How does an antibody grip a surface where positive charges sit right beside greasy side chains? That was the problem posed by the target here, 50S ribosomal protein L30 from Nitrospiraceae, whose binding site mixed lysines and arginines with leucines, valines and an isoleucine.

Target sequence: MSSAKKNEVSCLVIKLKRSPIGSNKNIRLILKGLGLRRMQQVVQRPDTKQVQGLVDKVKHLVEVTHP

Starting antibody Fv: VH: QVQLVQSGAEVKKPGSSVKVSCKASGGTFSDYYDGWVRQAPGQGLEWVGSVDSVDGEANYARKFQGRVTITADKSSNIAYMELTSLRFEDTAVYYCARKTGGGGDYFAFIPFGAMDVWGQGTTVTVSS VL: QSALTQPPSASGSPGQSVTISCTGTYNDDDDGTSVSWYQQHAGKVPKLMIFEVSLRLSGVPDRFSGSKSGNTASLTVSGLQAEDEADYYCSSYPLFKQRSVFGGGTKLTVL

Computed backbone of the complex, before any changes:
Amino acid sequence: MSSAKKNEVSCLVIKLKRSPIGSNKNIRLILKGLGLRRMQQVVQRPDTKQVQGLVDKVKHLVEVTHP
Amino acid sequence: QVQLVQSGAEVKKPGSSVKVSCKASGGTFSDYYDGWVRQAPGQGLEWVGSVDSVDGEANYARKFQGRVTITADKSSNIAYMELTSLRFEDTAVYYCARKTGGGGDYFAFIPFGAMDVWGQGTTVTVSS
Amino acid sequence: QSALTQPPSASGSPGQSVTISCTGTYNDDDDGTSVSWYQQHAGKVPKLMIFEVSLRLSGVPDRFSGSKSGNTASLTVSGLQAEDEADYYCSSYPLFKQRSVFGGGTKLTVL
């Protein structure tokens, strides 16, 4: 942890749980925007309106937890 | 720390082509893309295009579509921008820039479109 | 329309706050569009200050803050200092277009 720090924002833990095969281009772009490229990959993102909006659009493919 | 070092200044005639290189060194990250931005003398920043160095997908600003090719060689950590059919108005400093931080740690996360490391710039002068 | 509009100049005295606007039409209907702010001192390369609308890059003073309401993003510089005199650019990345765009830039003068 070092380069993008401390706007006092909590985080989301997001896991790519279901295959994006067959998903449309916008869904694939959202997953790419979240940094999810592989099945079972886990990413940690700031819990911002931007990230929440992206997650809402791919809820069927991801598992989200608050650490 | 990631550092970007670009190839040297170029003087070109109208109608010719230029290929600028950008070598990345240092730092660690899992995913990255290379963006290219230019700045004409006394003018603002203008996005030229980018390439995702993982899958090779390139995207270009509409005004450069058909004249620009942006590539990355992940094995050498060198990205290239080639601009063809040069015009006088292509005279500018051309920057490569890169997001750092991968997808696994939001404290290091930089989203697509945001570039936190910039090369020193390559001056391209188009004159007859 | 995909251009970002910034005022060409802004000014303030030391200690004051200045807000620079960035208004654009996003082709995507995505409130999560990333907006970034760059600082460029004369003769220097641009420096990323704010990303994802409001997150400061490490080492950026907290007197720099970003926000967005509708199609307008804002950079606020509070406690203005002489070293803040520079050109400021907003940038957006419409996710479904995969093409970045820069605003025209704002020259901030510290009086």

Residues are numbered sequentially along each chain, not by an antibody scheme. Every structure and effect described here was computed, not measured.

## Heavy-chain A108G + light-chain L57P

If these substitutions were made, the prediction went, binding would probably be unaffected. Heavy-chain A108 had grazed target M1 and S3, and light-chain L57 had grazed S3. Neither replacement kept a stable contact, but there was apparently little to lose, and the starting design stayed.

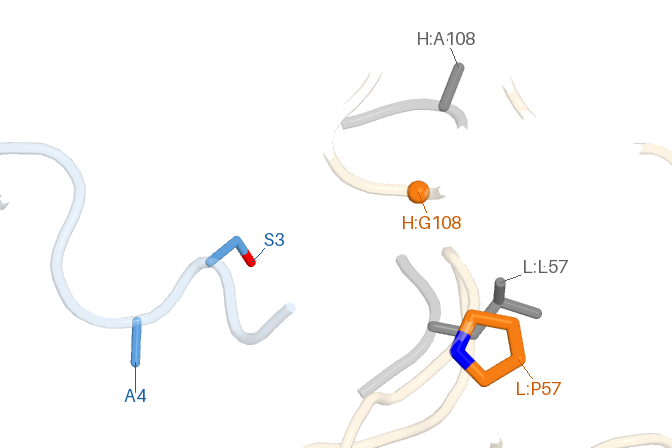
Heavy-chain A108G + light-chain L57P with target S3 and A4, showing old side chains in gray, new ones in orange and target residues in blue. Each close-up shows one of several predicted models, with close polar atoms joined by dashes; some don't hold up in repeat predictions, and the text doesn't count them.

## Light-chain G32L

In the model, the G32L mutant seemed to bind about as strongly as the starting design. The CDR-L1 glycine had brushed target Q50, while leucine rested against target G53, L54 and K57. Light-chain L55 meanwhile lost target N7, which may have offset the added contact. The leucine was not kept.

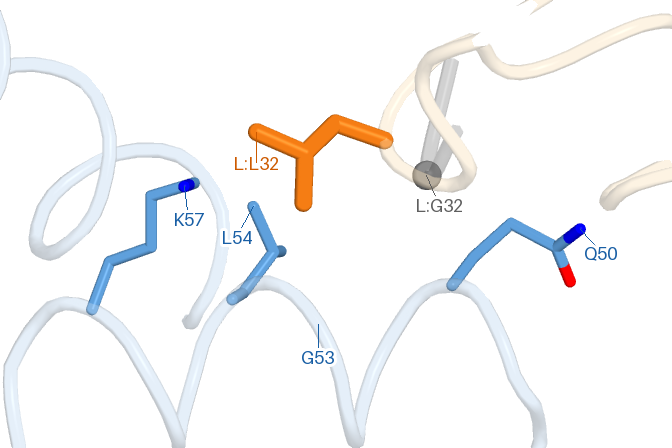
Light-chain G32L with target Q50, G53, L54 and K57.

## Light-chain D31S + P94E

Introducing this pair improved predicted binding. In CDR-L1, D31 had only skimmed target K49, whereas serine settled against target G53 and hydrogen-bonded to K57. A small, neutral side chain may fit that helix better than a carboxylate, which is costly to strip of water.

Position 94, in CDR-L3, had no lasting target contact before or after, although replacing a proline can alter a loop. Neither substitution could claim the credit alone, and both were carried forward.

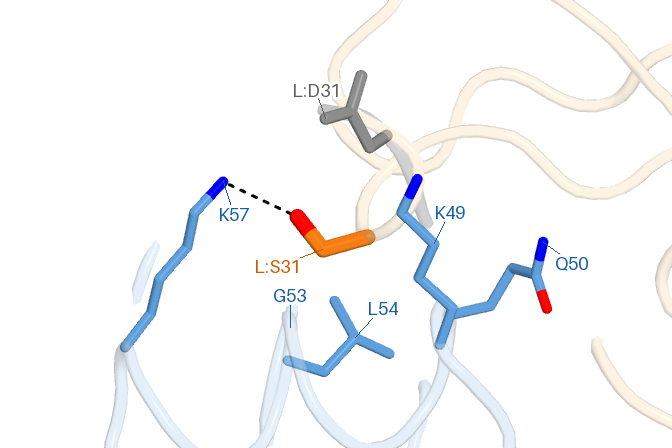
Light-chain D31S with target K49, Q50, G53, L54 and K57.

## Heavy-chain I110L

With I110L applied, modelled binding was enhanced again, making this the best design so far. The CDR-H3 isoleucine had made no consistent contact, and leucine only just reached target R45. The antibody also repositioned, losing the hydrogen bond from light-chain S31 to target K57. So faint a new contact hardly explained the gain, which may have come from the overall fit.

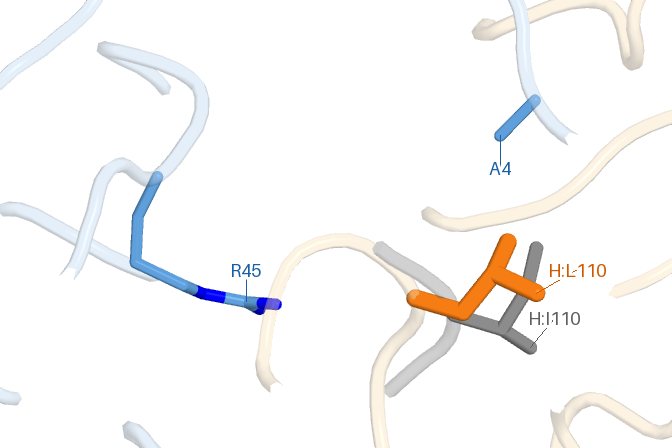
Heavy-chain I110L with target A4 and R45.

## Heavy-chain D55L

Making D55L was predicted to compromise binding. This CDR-H2 aspartate had formed a salt bridge with target K32, while leucine merely brushed K32 and L29. As the complex rearranged, heavy-chain D52 also lost its bridge to target R37. Leucine is similar in size but uncharged, so charge pairing was probably what mattered here.

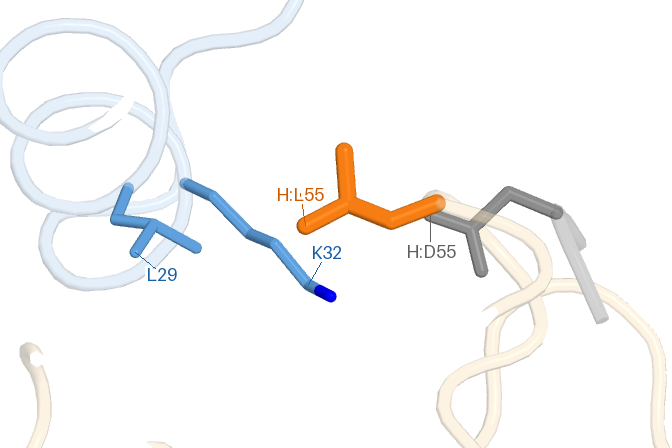
Heavy-chain D55L with target L29 and K32, the old binder overlaid on the new pose.

## Heavy-chain P111Y + light-chain S31D

This mutant appeared, by computation, to bind less strongly than the best design so far. In CDR-H3, tyrosine traded proline's faint contact with target R45 for packing against target K32 and G33. Light-chain S31 had been lying against target Q50, G53 and L54, whereas aspartate leaned on K57 instead. The binding geometry moved too, and either substitution could have been responsible.

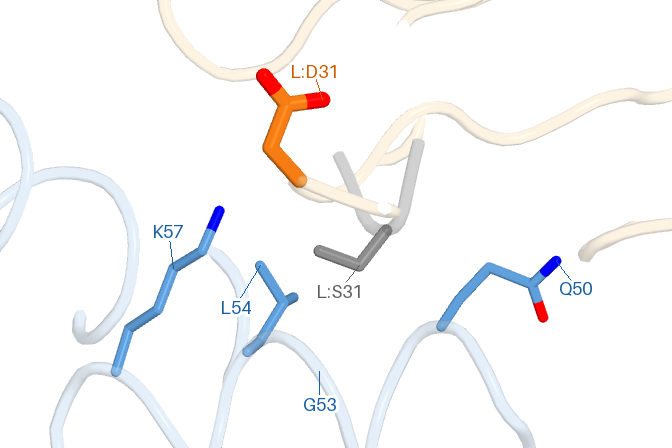
Light-chain S31D with target Q50, G53, L54 and K57.

## Light-chain L55T

Introducing L55T brought a decline in predicted binding. The CDR-L2 leucine had covered target V9 and P46, but threonine reached only P46. The antibody resettled and gained contacts elsewhere, including heavy-chain F109 against target L34 and G35, without making up the difference. A shorter, more polar side chain probably suited this nonpolar spot less well.

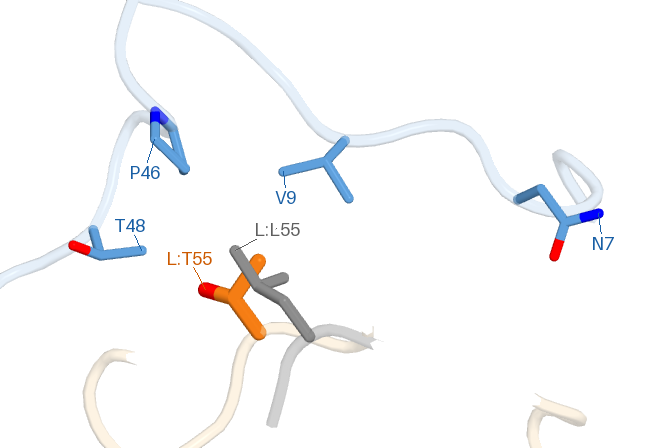
Light-chain L55T with target N7, V9, P46 and T48.

## Heavy-chain K99E + light-chain S31D

For this pair, computed affinity went down. Heavy-chain position 99, in CDR-H3, made no stable target contact with either charge. Light-chain D31 gained a salt bridge to target K57 but gave up serine's contacts with Q50, G53 and L54. A new salt bridge thus did not guarantee a better design, though the heavy-chain charge reversal may have carried its own cost.

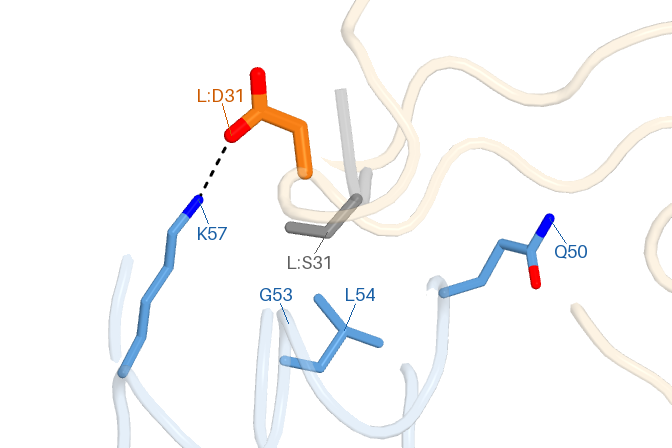
Light-chain S31D with target Q50, G53, L54 and K57.

## Heavy-chain Y33T + light-chain S31D

With both applied, expected binding was reduced. Neither tyrosine nor threonine at this CDR-H1 position engaged the target consistently. In a changed pose, light-chain D31 lost serine's fit against the helix and only grazed target K57. Every mutant restoring this aspartate had now fared worse, suggesting a preference for serine, although each carried a second substitution.

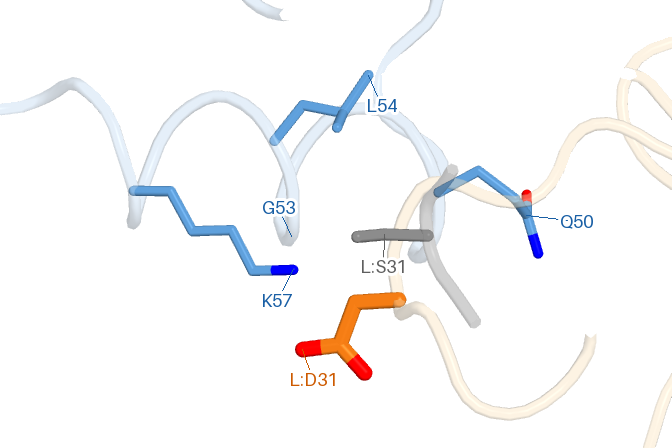
Light-chain S31D with target Q50, G53, L54 and K57.

## Heavy-chain T100S

If T100S were made, binding would probably stay the same, according to the model. The substitution removed a methyl group from a CDR-H3 residue that had no regular target partner in either form. The antibody moved, bringing light-chain E52 against target Q50 and letting light-chain Q98 hydrogen-bond to target K32, to no net benefit. Threonine stayed.

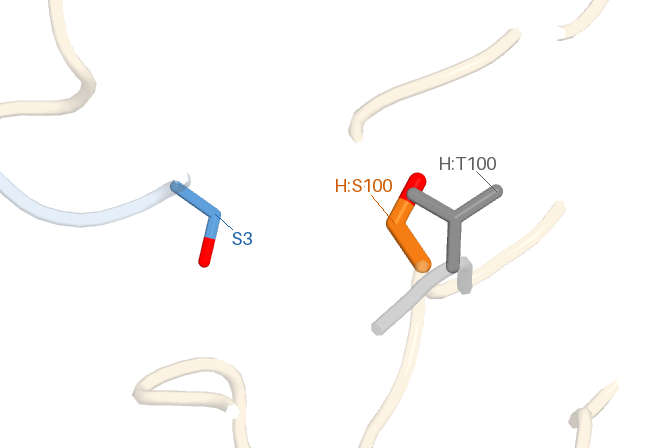
Heavy-chain T100S with target S3.

## Heavy-chain D52K

The D52K mutant seemed to bind far less strongly in the prediction than the best design so far. This CDR-H2 aspartate had formed salt bridges with both target K32 and R37. Lysine still lay against K32 but made neither bridge, and heavy-chain V54 came away from R37 as the antibody shifted. The likely cause was a double penalty, with attraction removed and a positive charge placed near two others.

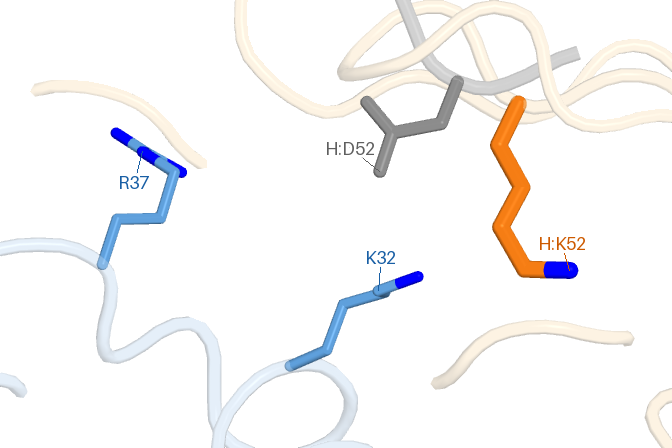
Heavy-chain D52K with target K32 and R37.

## Heavy-chain G103Q

Introducing G103Q produced no real shift in predicted binding. The backbone of this CDR-H3 glycine had hydrogen-bonded to target R45 in the starting design, but that contact was already gone, and glutamine found no replacement. Light-chain S31 regained its hydrogen bond to target K57 without evident benefit, and the substitution was dropped.

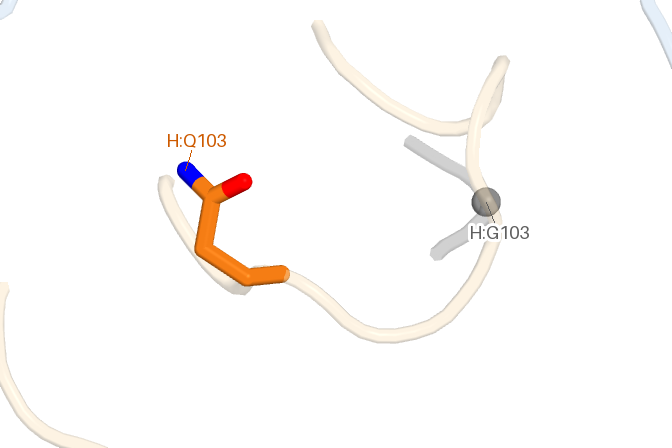
Heavy-chain G103Q, the old binder overlaid on the new pose, with no target residue close enough to draw.

## Light-chain L95V

For L95V, computed affinity fell. The CDR-L3 leucine had spanned target L29, I30 and L54, a hydrophobic patch formed by helical residues. Valine, one carbon shorter, held only L29, and in the altered pose light-chain F96 lost its own contact with L29. Being greasy was apparently not enough without leucine's reach.

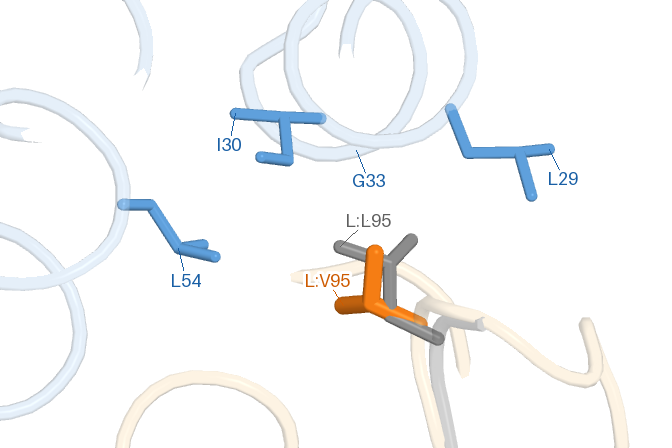
Light-chain L95V with target L29, I30, G33 and L54.

## Heavy-chain G102K + light-chain E52R

With these substitutions applied, modelled binding was maintained. Heavy-chain position 102, in CDR-H3, held no stable contact either way. Light-chain E52, in CDR-L2, had loosely bordered target R45, P46, T48, Q50 and V51. Arginine packed against V51 but brought like charge near R45, while light-chain L55 slipped off target V9. Gains and losses may have cancelled, and the pair was not kept.

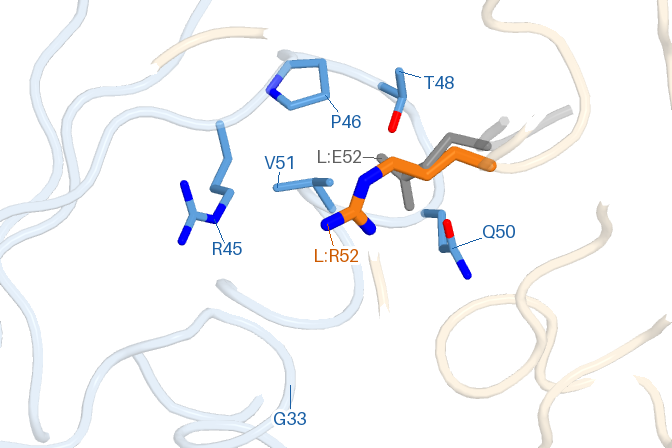
Light-chain E52R with target G33, R45, P46, T48, Q50 and V51.

## Heavy-chain Y106N + light-chain G32S

Making both substitutions was expected to leave binding about where it was. Heavy-chain Y106, in CDR-H3, had been extensively engaged in the starting design but by now only skimmed target Q44, which may explain why an asparagine with no firm contact was tolerated. Light-chain position 32 exchanged a faint contact with target L54 for one with Q50. Neither substitution was retained.

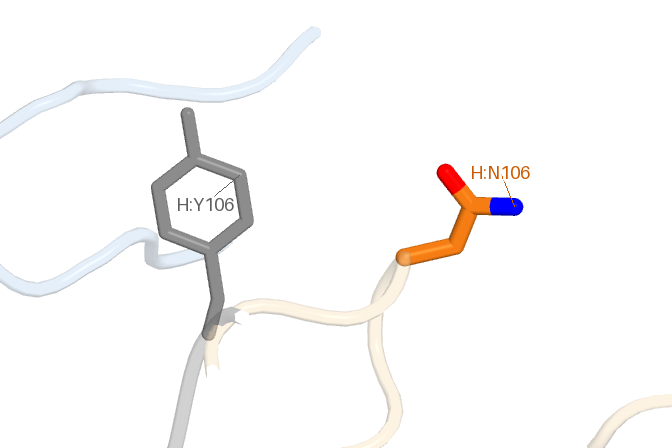
Heavy-chain Y106N, the old binder overlaid on the new pose, with no target residue close enough to draw.

## Light-chain L57D

The L57D mutant appeared in the model to bind about as strongly as the best design so far, and was set aside. Neither residue at this CDR-L2 position held on to the target. An extra negative charge seemingly did little without a partner, even against so basic a protein.

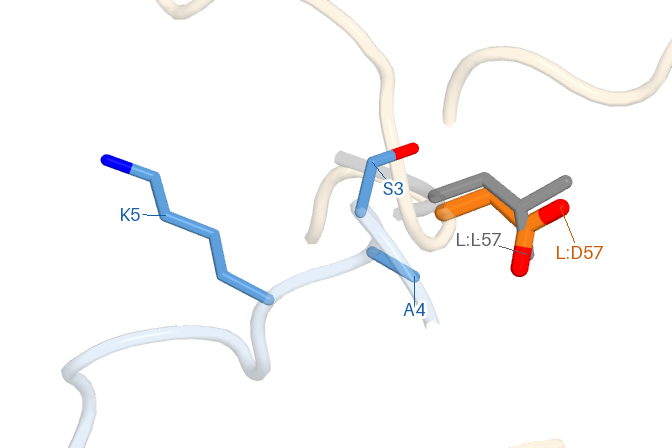
Light-chain L57D with target S3, A4 and K5.

## What this target wanted

The overall best design combined light-chain D31S + P94E with heavy-chain I110L. It was predicted to bind far better than the start, with moderate confidence in the modelled interface.

Final sequence: VH: QVQLVQSGAEVKKPGSSVKVSCKASGGTFSDYYDGWVRQAPGQGLEWVGSVDSVDGEANYARKFQGRVTITADKSSNIAYMELTSLRFEDTAVYYCARKTGGGGDYFAFLPFGAMDVWGQGTTVTVSS VL: QSALTQPPSASGSPGQSVTISCTGTYNDDDSGTSVSWYQQHAGKVPKLMIFEVSLRLSGVPDRFSGSKSGNTASLTVSGLQAEDEADYYCSSYELFKQRSVFGGGTKLTVL

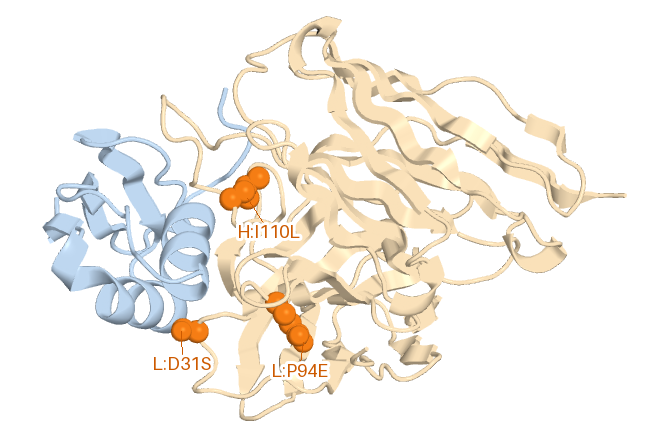
The final complex, with the target in pale blue, the binder in pale orange and the side chains of light-chain D31S + P94E and heavy-chain I110L as orange spheres.

The predictions favored acidic side chains facing target K32 and R37. Heavy-chain D52 bridged both, while heavy-chain D55 and the untested E57 paired with K32. They also favored hydrophobic side chains with enough reach: light-chain L95, alongside F96, on the patch around target L29 and I30, and light-chain L55 on target V9 and P46. Small, neutral serine appeared preferable to aspartate at light-chain position 31, against the helix at target G53, and leucine outperformed isoleucine at heavy-chain position 110.

The changes to avoid, by these predictions, were removing or reversing the CDR-H2 negative charges and shortening the light-chain leucines at positions 55 and 95. Extra charge or bulk around the edge of the interface generally bought nothing.